# Side-chain replacements in a minibinder against a GCN5-like N-acetyltransferase

Target, a GCN5-like N-acetyltransferase: MTETRVHELETEEEWVAAFPVLNQLRTHLDEESYLDYLREMTAEGYRFFAVSVDDEIVSLAGVGVQVNMYYGRHVWVYELVTDADHRSAGHGSKLLSFVEDWAEVNNCELVALSSGLQREDAHRFYEERAGMERASYVYKQPLK

Starting minibinder, 65 residues: SLQRYIKLFRALVKDDRAFLAVHQLNAAELEKLVKVARALATPSQGRYVRMVERIYERTKAEEAQ

Folding the sequences together gives this model.
């Protein structure tokens, strides 16, 4: 019988196990820089959740609660990625629904994220499957 | 027994890690948790009741397919 569960990744051993899936989204990172970022991010409130099927991690969500003047108290989704071999099986939808439930218990008004302009499959997922709307543009200015 | 669900609800309002356990429940178990949540929640705990109800409705719909 296939067992699917949502769980939180809290130890470095768990983080290392998740890296092969996370790296599909953050292709520029190596394991050491990934762990360095996680140590810093979790110290600031980042939470890292996974869907596993028979103890194999197949989807990941990295999130945090933020407060600002335009969205109020909300959850920002920093990472949402499903293993290439397990896509189209509903794991991303399951994780996003879980994040929305988590936002509710954290007294949040909404869940927000940004997605790279080139990620057309992700845009379709957010808009057509998750019911999210495009809200604003993100502008960046590289600094040396 | 309802004691399991009373303990779960009390843990849920205290620590969001109990939240993960709620997501493992089937629709029949969630129905019992909804009854408990409605009975035990203080006015300030309404968000927990709404969350459990939403998970129940979603899980019930999934099991019906």
């Amino acid at each position: 019988m296939t067992e699917t569960r949502v769980h939180e990744l809290e130890t470095e051993e768990e983080w290392v196990a998740a890296f092969p899936v996370l790296n599909q989204l953050r292709t520029h990172l190596d394991e050491e820089s990934y762990l360095d970022y996680l140590r810093e991010m979790t110290a600031e409130g980042y939470r890292f959740f996974a869907v596993s099927v028979d103890d194999e991690i197949v989807s990941l969500a990295g999130v945090g609660v933020q407060v600002n003047m335009y969205y109020g108290r909300h959850v920002w989704v920093y990472e949402l990625v499903t293993d290439a071999d397990h896509r189209s099986a509903g794991h991303g939808s399951k994780l996003l629904s879980f994040v929305e439930d988590w936002a509710e218990v954290n007294n949040c008004e909404l869940v927000a994220l940004s997605s790279g302009l080139q990620r057309e499959d992700a845009h379709r997922f957010y808009e057509e499957r998750a019911g999210m709307e495009r809200a604003s543009y993100v502008y960046k200015q590289p600094l040396k | 027994s309802l004691q399991r669900y009373i303990k779960l609800f009390r843990a849920l309002v205290k620590d969001d890690r109990a939240f993960l356990a709620v997501h493992q429940l089937n629709a029949a178990e969630l129905e019992k948790l909804v009854k408990v949540a409605r009975a035990l929640a203080t006015p300030s705990q309404g968000r927990y009741v709404r969350m459990v109800e939403r998970i129940y409705e979603r899980t019930k719909a999934e099991e019906a397919q």

The site centres on a target helix carrying hydrophobic F98, W102 and V105 beside acidic D101 and E104. Neighbouring strands contribute R5, V6, H7, E8 and R47. The binder meets this surface with helices 2 and 4. Both chains have an R47, so its owner is always specified. All structures and binding effects described here are computed, not measured.

## Round 1: H23E + R58E

This pair is predicted to destabilize the complex. In the starting design, binder H23 hydrogen-bonds to target D101 and binder R58 forms a salt bridge with it. The variant cannot be placed reliably, but repulsion between D101 and the new glutamates is a plausible cause.

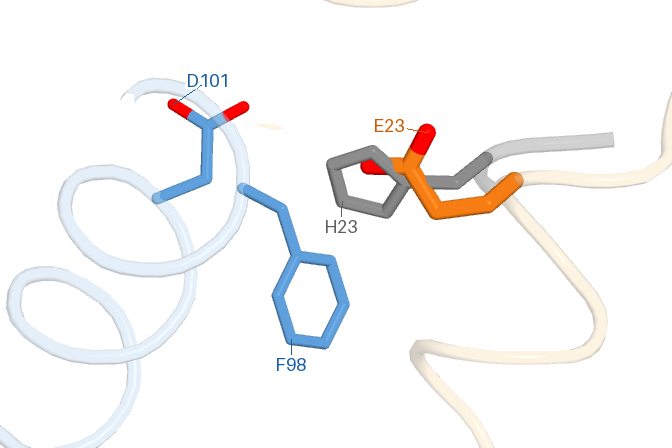
H23E near target F98 and D101, with the old side chain gray, the new one orange and target residues blue. Only one of the repeated predictions is pictured each time, with dashes for its possible hydrogen bonds; some don't hold up in repeat predictions, and the text doesn't count them.

## Round 2: Q24R + R47E

With these replacements the design is predicted to bind more weakly. Binder Q24 originally rests against target R5, while binder R47 touches target V105 and N107 and hydrogen-bonds to the V105 backbone. The new geometry is uncertain, and either change could be responsible.

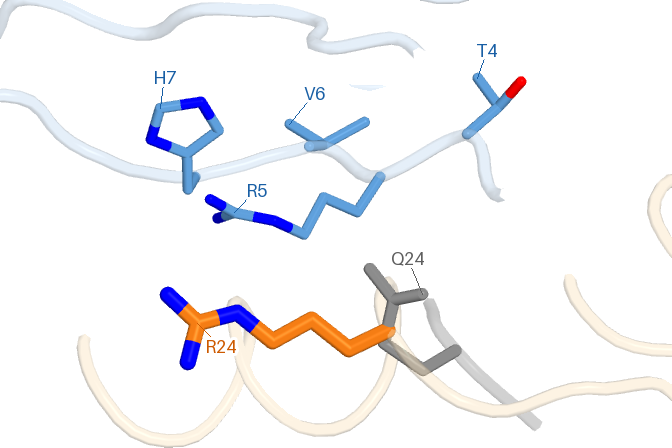
Q24R beside target T4, R5, V6 and H7.

## Round 3: D16E

D16E leaves predicted binding about the same. The longer acid on helix 2 keeps the salt bridge to target R47 but gives up a hydrogen bond to target W102. The starting design remains the parent sequence, the best so far and the base for each new variant.

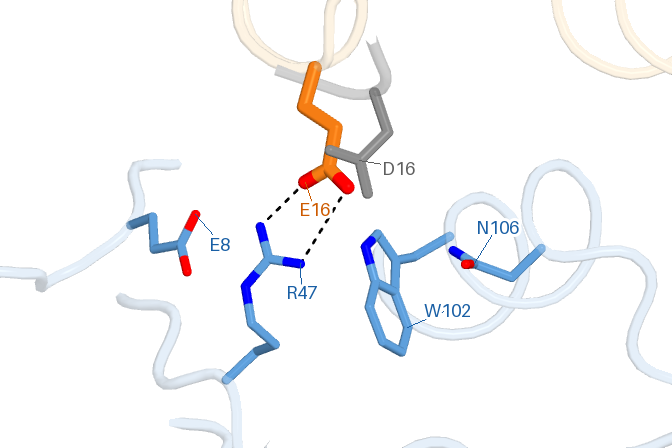
D16E with target E8, R47, W102 and N106.

## Round 4: H23K

H23K is level with the parent sequence by the score. Histidine lies against target F98 and hydrogen-bonds to D101. Lysine could serve both with its carbon chain and charged tip, though no dependable structure confirms this.

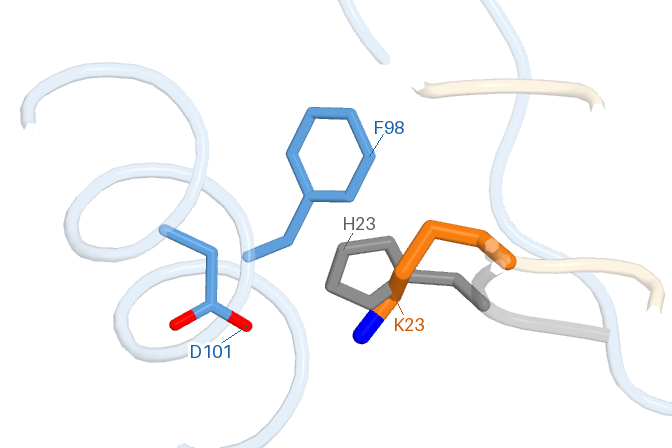
H23K near target F98 and D101.

## Round 5: R54I

R54I brings neither a predicted gain nor a loss. Isoleucine cannot make this helix 4 arginine's salt bridges to target D101 and E104, which suggests they are dispensable here. Its own contacts are unresolved.

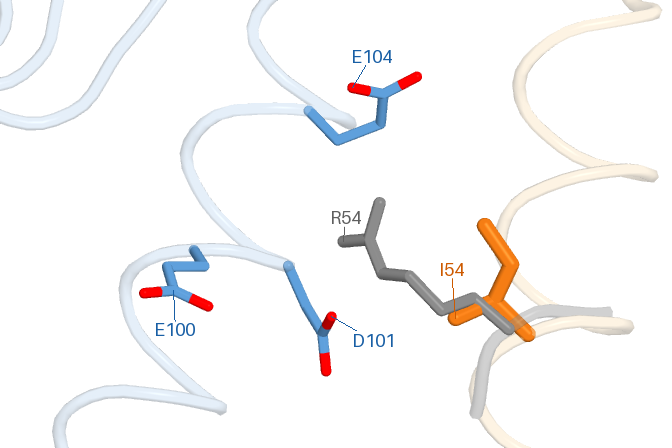
R54I facing target E100, D101 and E104.

## Round 6: R54Y

Tyrosine at the same position is a predicted loss. Since isoleucine removes the same charge without penalty, the bulky ring may be the difficulty, although its placement is uncertain.

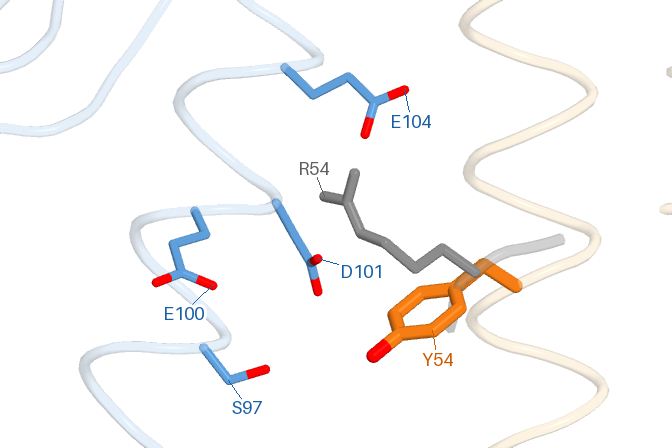
R54Y with target S97, E100, D101 and E104.

## Round 7: Q24W

Predicted stability is essentially unchanged by Q24W. Tryptophan keeps glutamine's contact with target R5 and adds a hydrogen bond to the target V6 backbone. That extra bond brings no evident advantage, and Q24 stays.

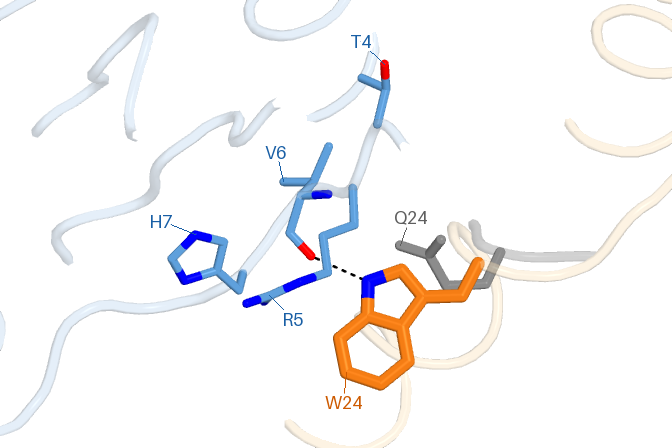
Q24W alongside target T4, R5, V6 and H7.

## Round 8: H23R

The H23R variant is predicted to bind about as tightly as the parent sequence. Arginine still touches target F98 and turns the hydrogen bond with D101 into a salt bridge. Losses on helix 4 may offset this: binder Y48, R50 and R54 lose contacts with target V105, E104 and D101, respectively.

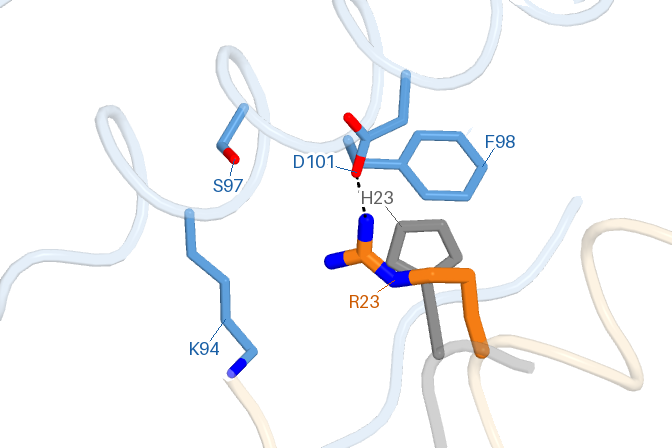
H23R among target K94, S97, F98 and D101.

## Round 9: R17F + F19W

This combination is inferior by the score. Replacing binder R17 removes salt bridges to target E8 and E10, along with a positive charge close to target R47. Binder F19 sits against target F98, D101, W102 and V105, where tryptophan may be too large. No reliable structure emerges, and the two effects cannot be separated.

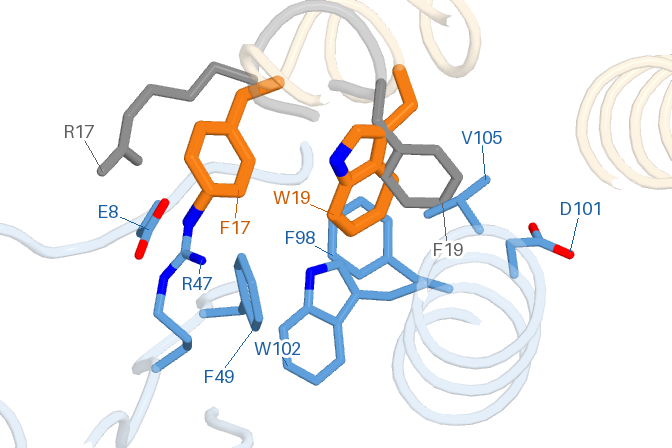
R17F + F19W with target E8, R47, F49, F98, D101, W102 and V105.

## Round 10: F19K

F19K is predicted to destabilize the complex. The lysine's position is unclear, but bringing a charge to the hydrophobic patch that phenylalanine covers is probably costly, even with target D101 nearby.

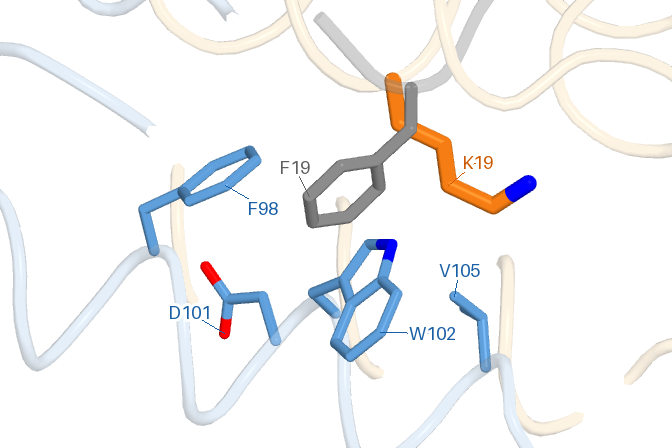
F19K at target F98, D101, W102 and V105.

## Round 11: F19L

With F19L the design is predicted to bind far more tightly. Like phenylalanine, leucine touches target F98, D101, W102 and V105. Around it, binder D16 gains packing against target W102, binder L20 reaches target V6, and binder R47 hydrogen-bonds to the target E104 backbone. A smaller hydrophobic side chain seems to let the helices seat better. This variant becomes the parent sequence.

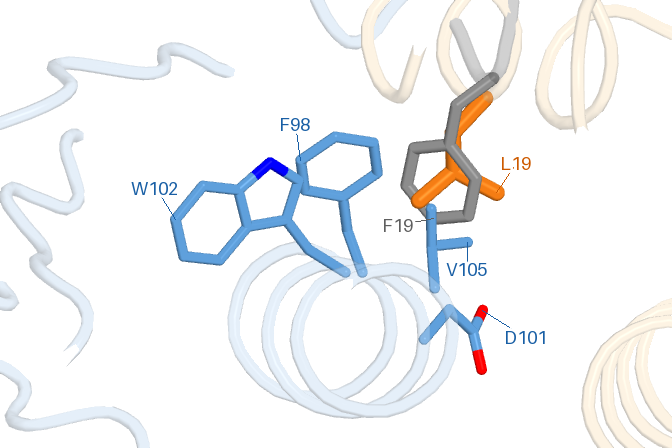
F19L against target F98, D101, W102 and V105.

## Round 12: H23L

H23L gives a predicted loss. Leucine keeps the contact with target F98 but cannot hydrogen-bond to D101. Binder L19 and Q24 also lose touch with target V105 and R5, respectively. Position 23 appears to need a polar group as well as packing.

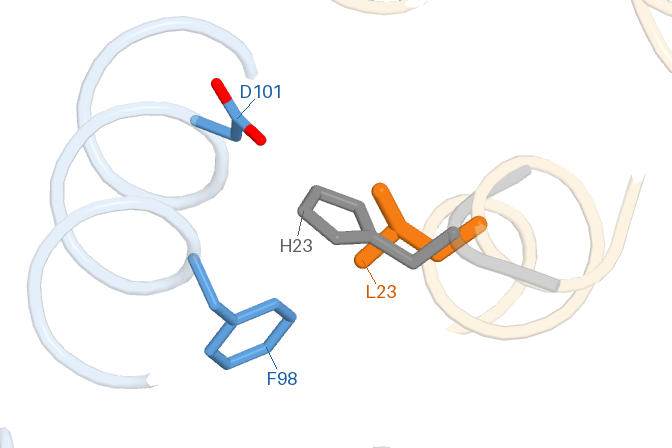
H23L beside target F98 and D101.

## Round 13: D16M

D16M is predicted to destabilize the complex greatly. In the parent sequence, aspartate forms a salt bridge with target R47 and hydrogen-bonds to target W102 and N106. Methionine merely leans on target V105 and N106, so losing that polar network is a likely cause.

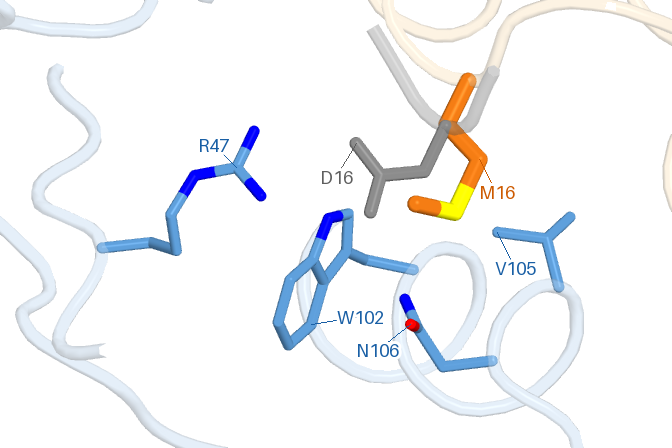
D16M with target R47, W102, V105 and N106.

## Round 14: D16E

On the parent sequence carrying L19, D16E is a large predicted loss. Glutamate retains the bonds to target R47 and W102 but misses N106, and binder L19 slips off target V105. A new salt bridge from binder E62 to target K94 does not compensate. The same replacement is neutral in round 3, perhaps because aspartate there has no N106 bond to lose.

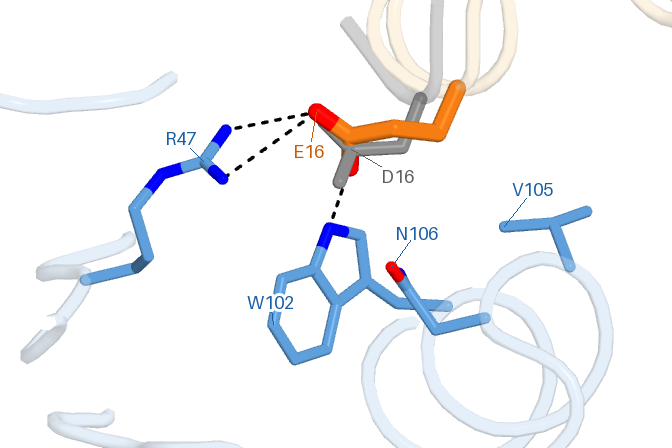
D16E near target R47, W102, V105 and N106.

## Round 15: L19N

The L19N variant is predicted to bind far more weakly. Asparagine only grazes target F98, D101 and W102 and no longer reaches V105. It resembles leucine in size, so the result suggests that this position must also be hydrophobic.

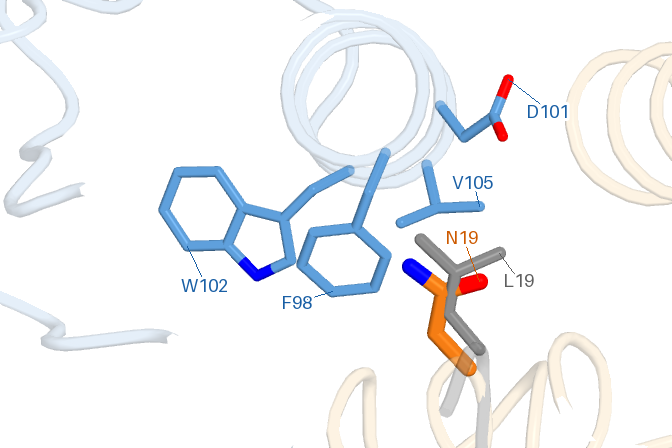
L19N facing target F98, D101, W102 and V105.

## Round 16: H23K

H23K is now inferior by the score, unlike in round 4. Lysine touches target F98 as histidine does, and forms a salt bridge with D101 in place of the hydrogen bond. These contacts do not explain the decline.

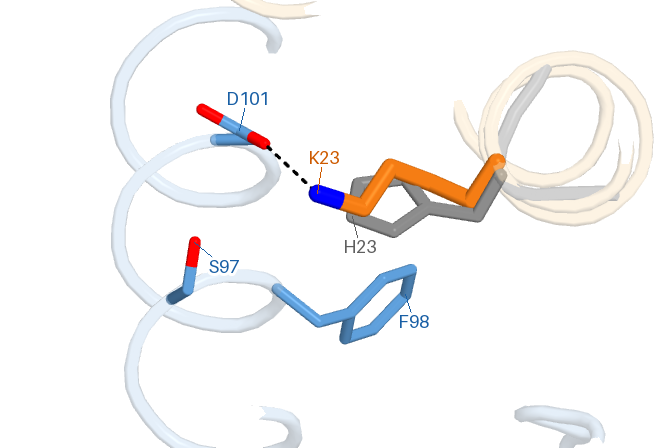
H23K with target S97, F98 and D101.

## Round 17: H23Y + I55V

Together these replacements are predicted to stabilize the complex. Tyrosine preserves histidine's contacts with target F98 and D101, adding packing against V6 and D101 and a hydrogen bond to the F98 backbone. On helix 4, valine largely gives up isoleucine's contact with target D101. The tyrosine contacts are suggestive, but neither replacement is tested alone. Both enter the parent sequence.

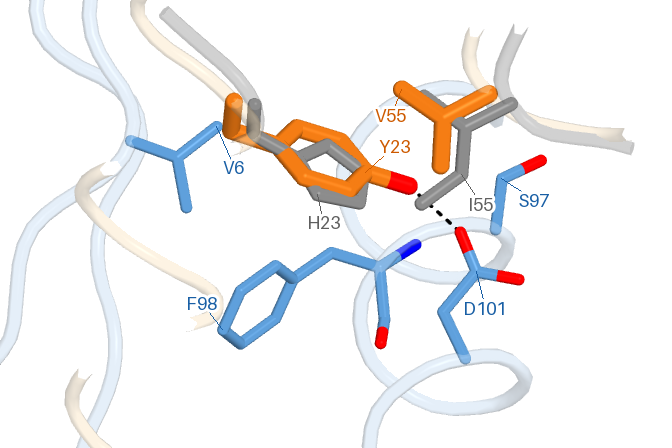
H23Y + I55V around target V6, S97, F98 and D101.

## Round 18: R58H

A predicted loss follows from R58H. Arginine reaches target D101 to form a salt bridge, whereas the shorter, mostly neutral histidine only brushes target S97. Binder R47 also loses its hydrogen bond to the target V105 backbone. Reach and charge probably both matter at position 58.

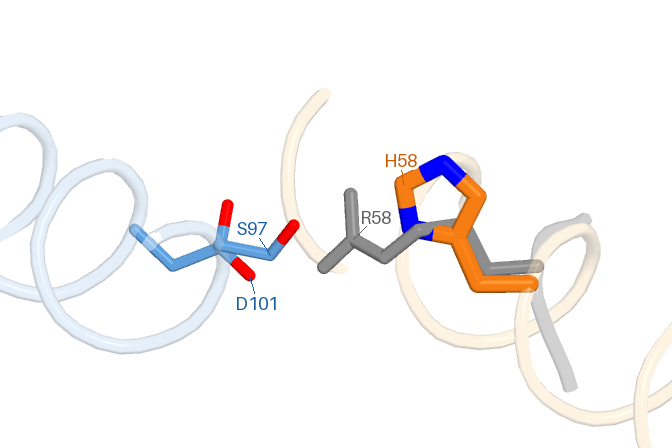
R58H near target S97 and D101.

## Round 19: M51V

The M51V variant is predicted to bind more tightly. Valine on helix 4 keeps methionine's contacts with target D101 and V105 and adds E104. Binder L12 on helix 1 now meets target V105, although binder R47 loses its hydrogen bond to the target E104 backbone. The compact side chain may allow a closer approach, and it is carried forward.

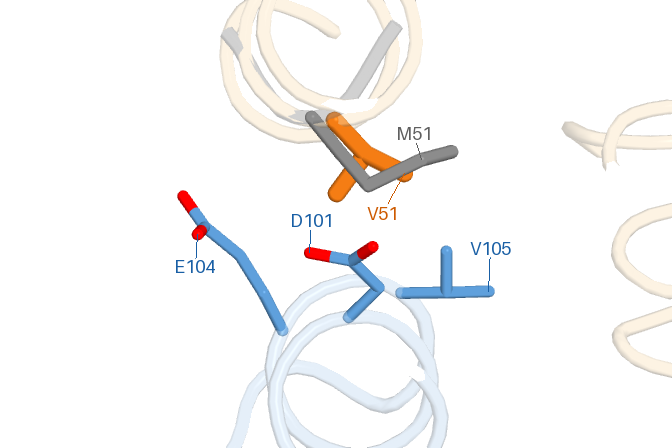
M51V against target D101, E104 and V105.

## F19L + H23Y + M51V + I55V

The best design overall: SLQRYIKLFRALVKDDRALLAVYQLNAAELEKLVKVARALATPSQGRYVRVVERVYERTKAEEAQ

It is far superior to the starting design by the score, and its interface is modelled with confidence.

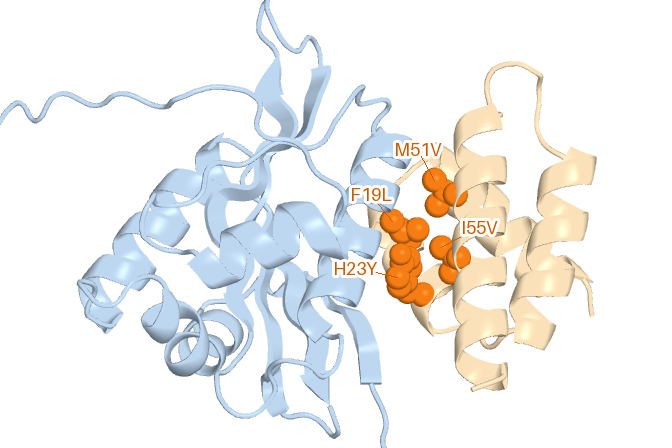
The final complex, with the target pale blue, the binder pale orange and side chains that differ from the start as orange spheres.

## What this target wants from a binder

On binder helix 2, the predictions favor a medium-sized hydrophobic residue at position 19, with leucine covering target F98 and W102. Phenylalanine, lysine and asparagine all fare worse. With leucine in place, they favor aspartate at 16, linking target R47, W102 and N106, and even glutamate is a poor substitute. Position 23 does best with a ring that both lies on target F98 and hydrogen-bonds to D101: histidine or, better, tyrosine in combination with binder V55.

On helix 4, the predictions favor compact valine at 51 against target V105, and arginine at 58 reaching target D101. Binder position 54 tolerates isoleucine but not tyrosine, and position 24 on helix 2 tolerates tryptophan, though these results apply only to the starting design.

The modelled results argue against polar side chains at 19, longer ones at 16 and a purely hydrophobic one at 23, and against placing acids at both 23 and 58 near target D101. A neutral replacement deserves rechecking whenever the parent sequence changes, since D16E and H23K both become predicted losses once L19 is present.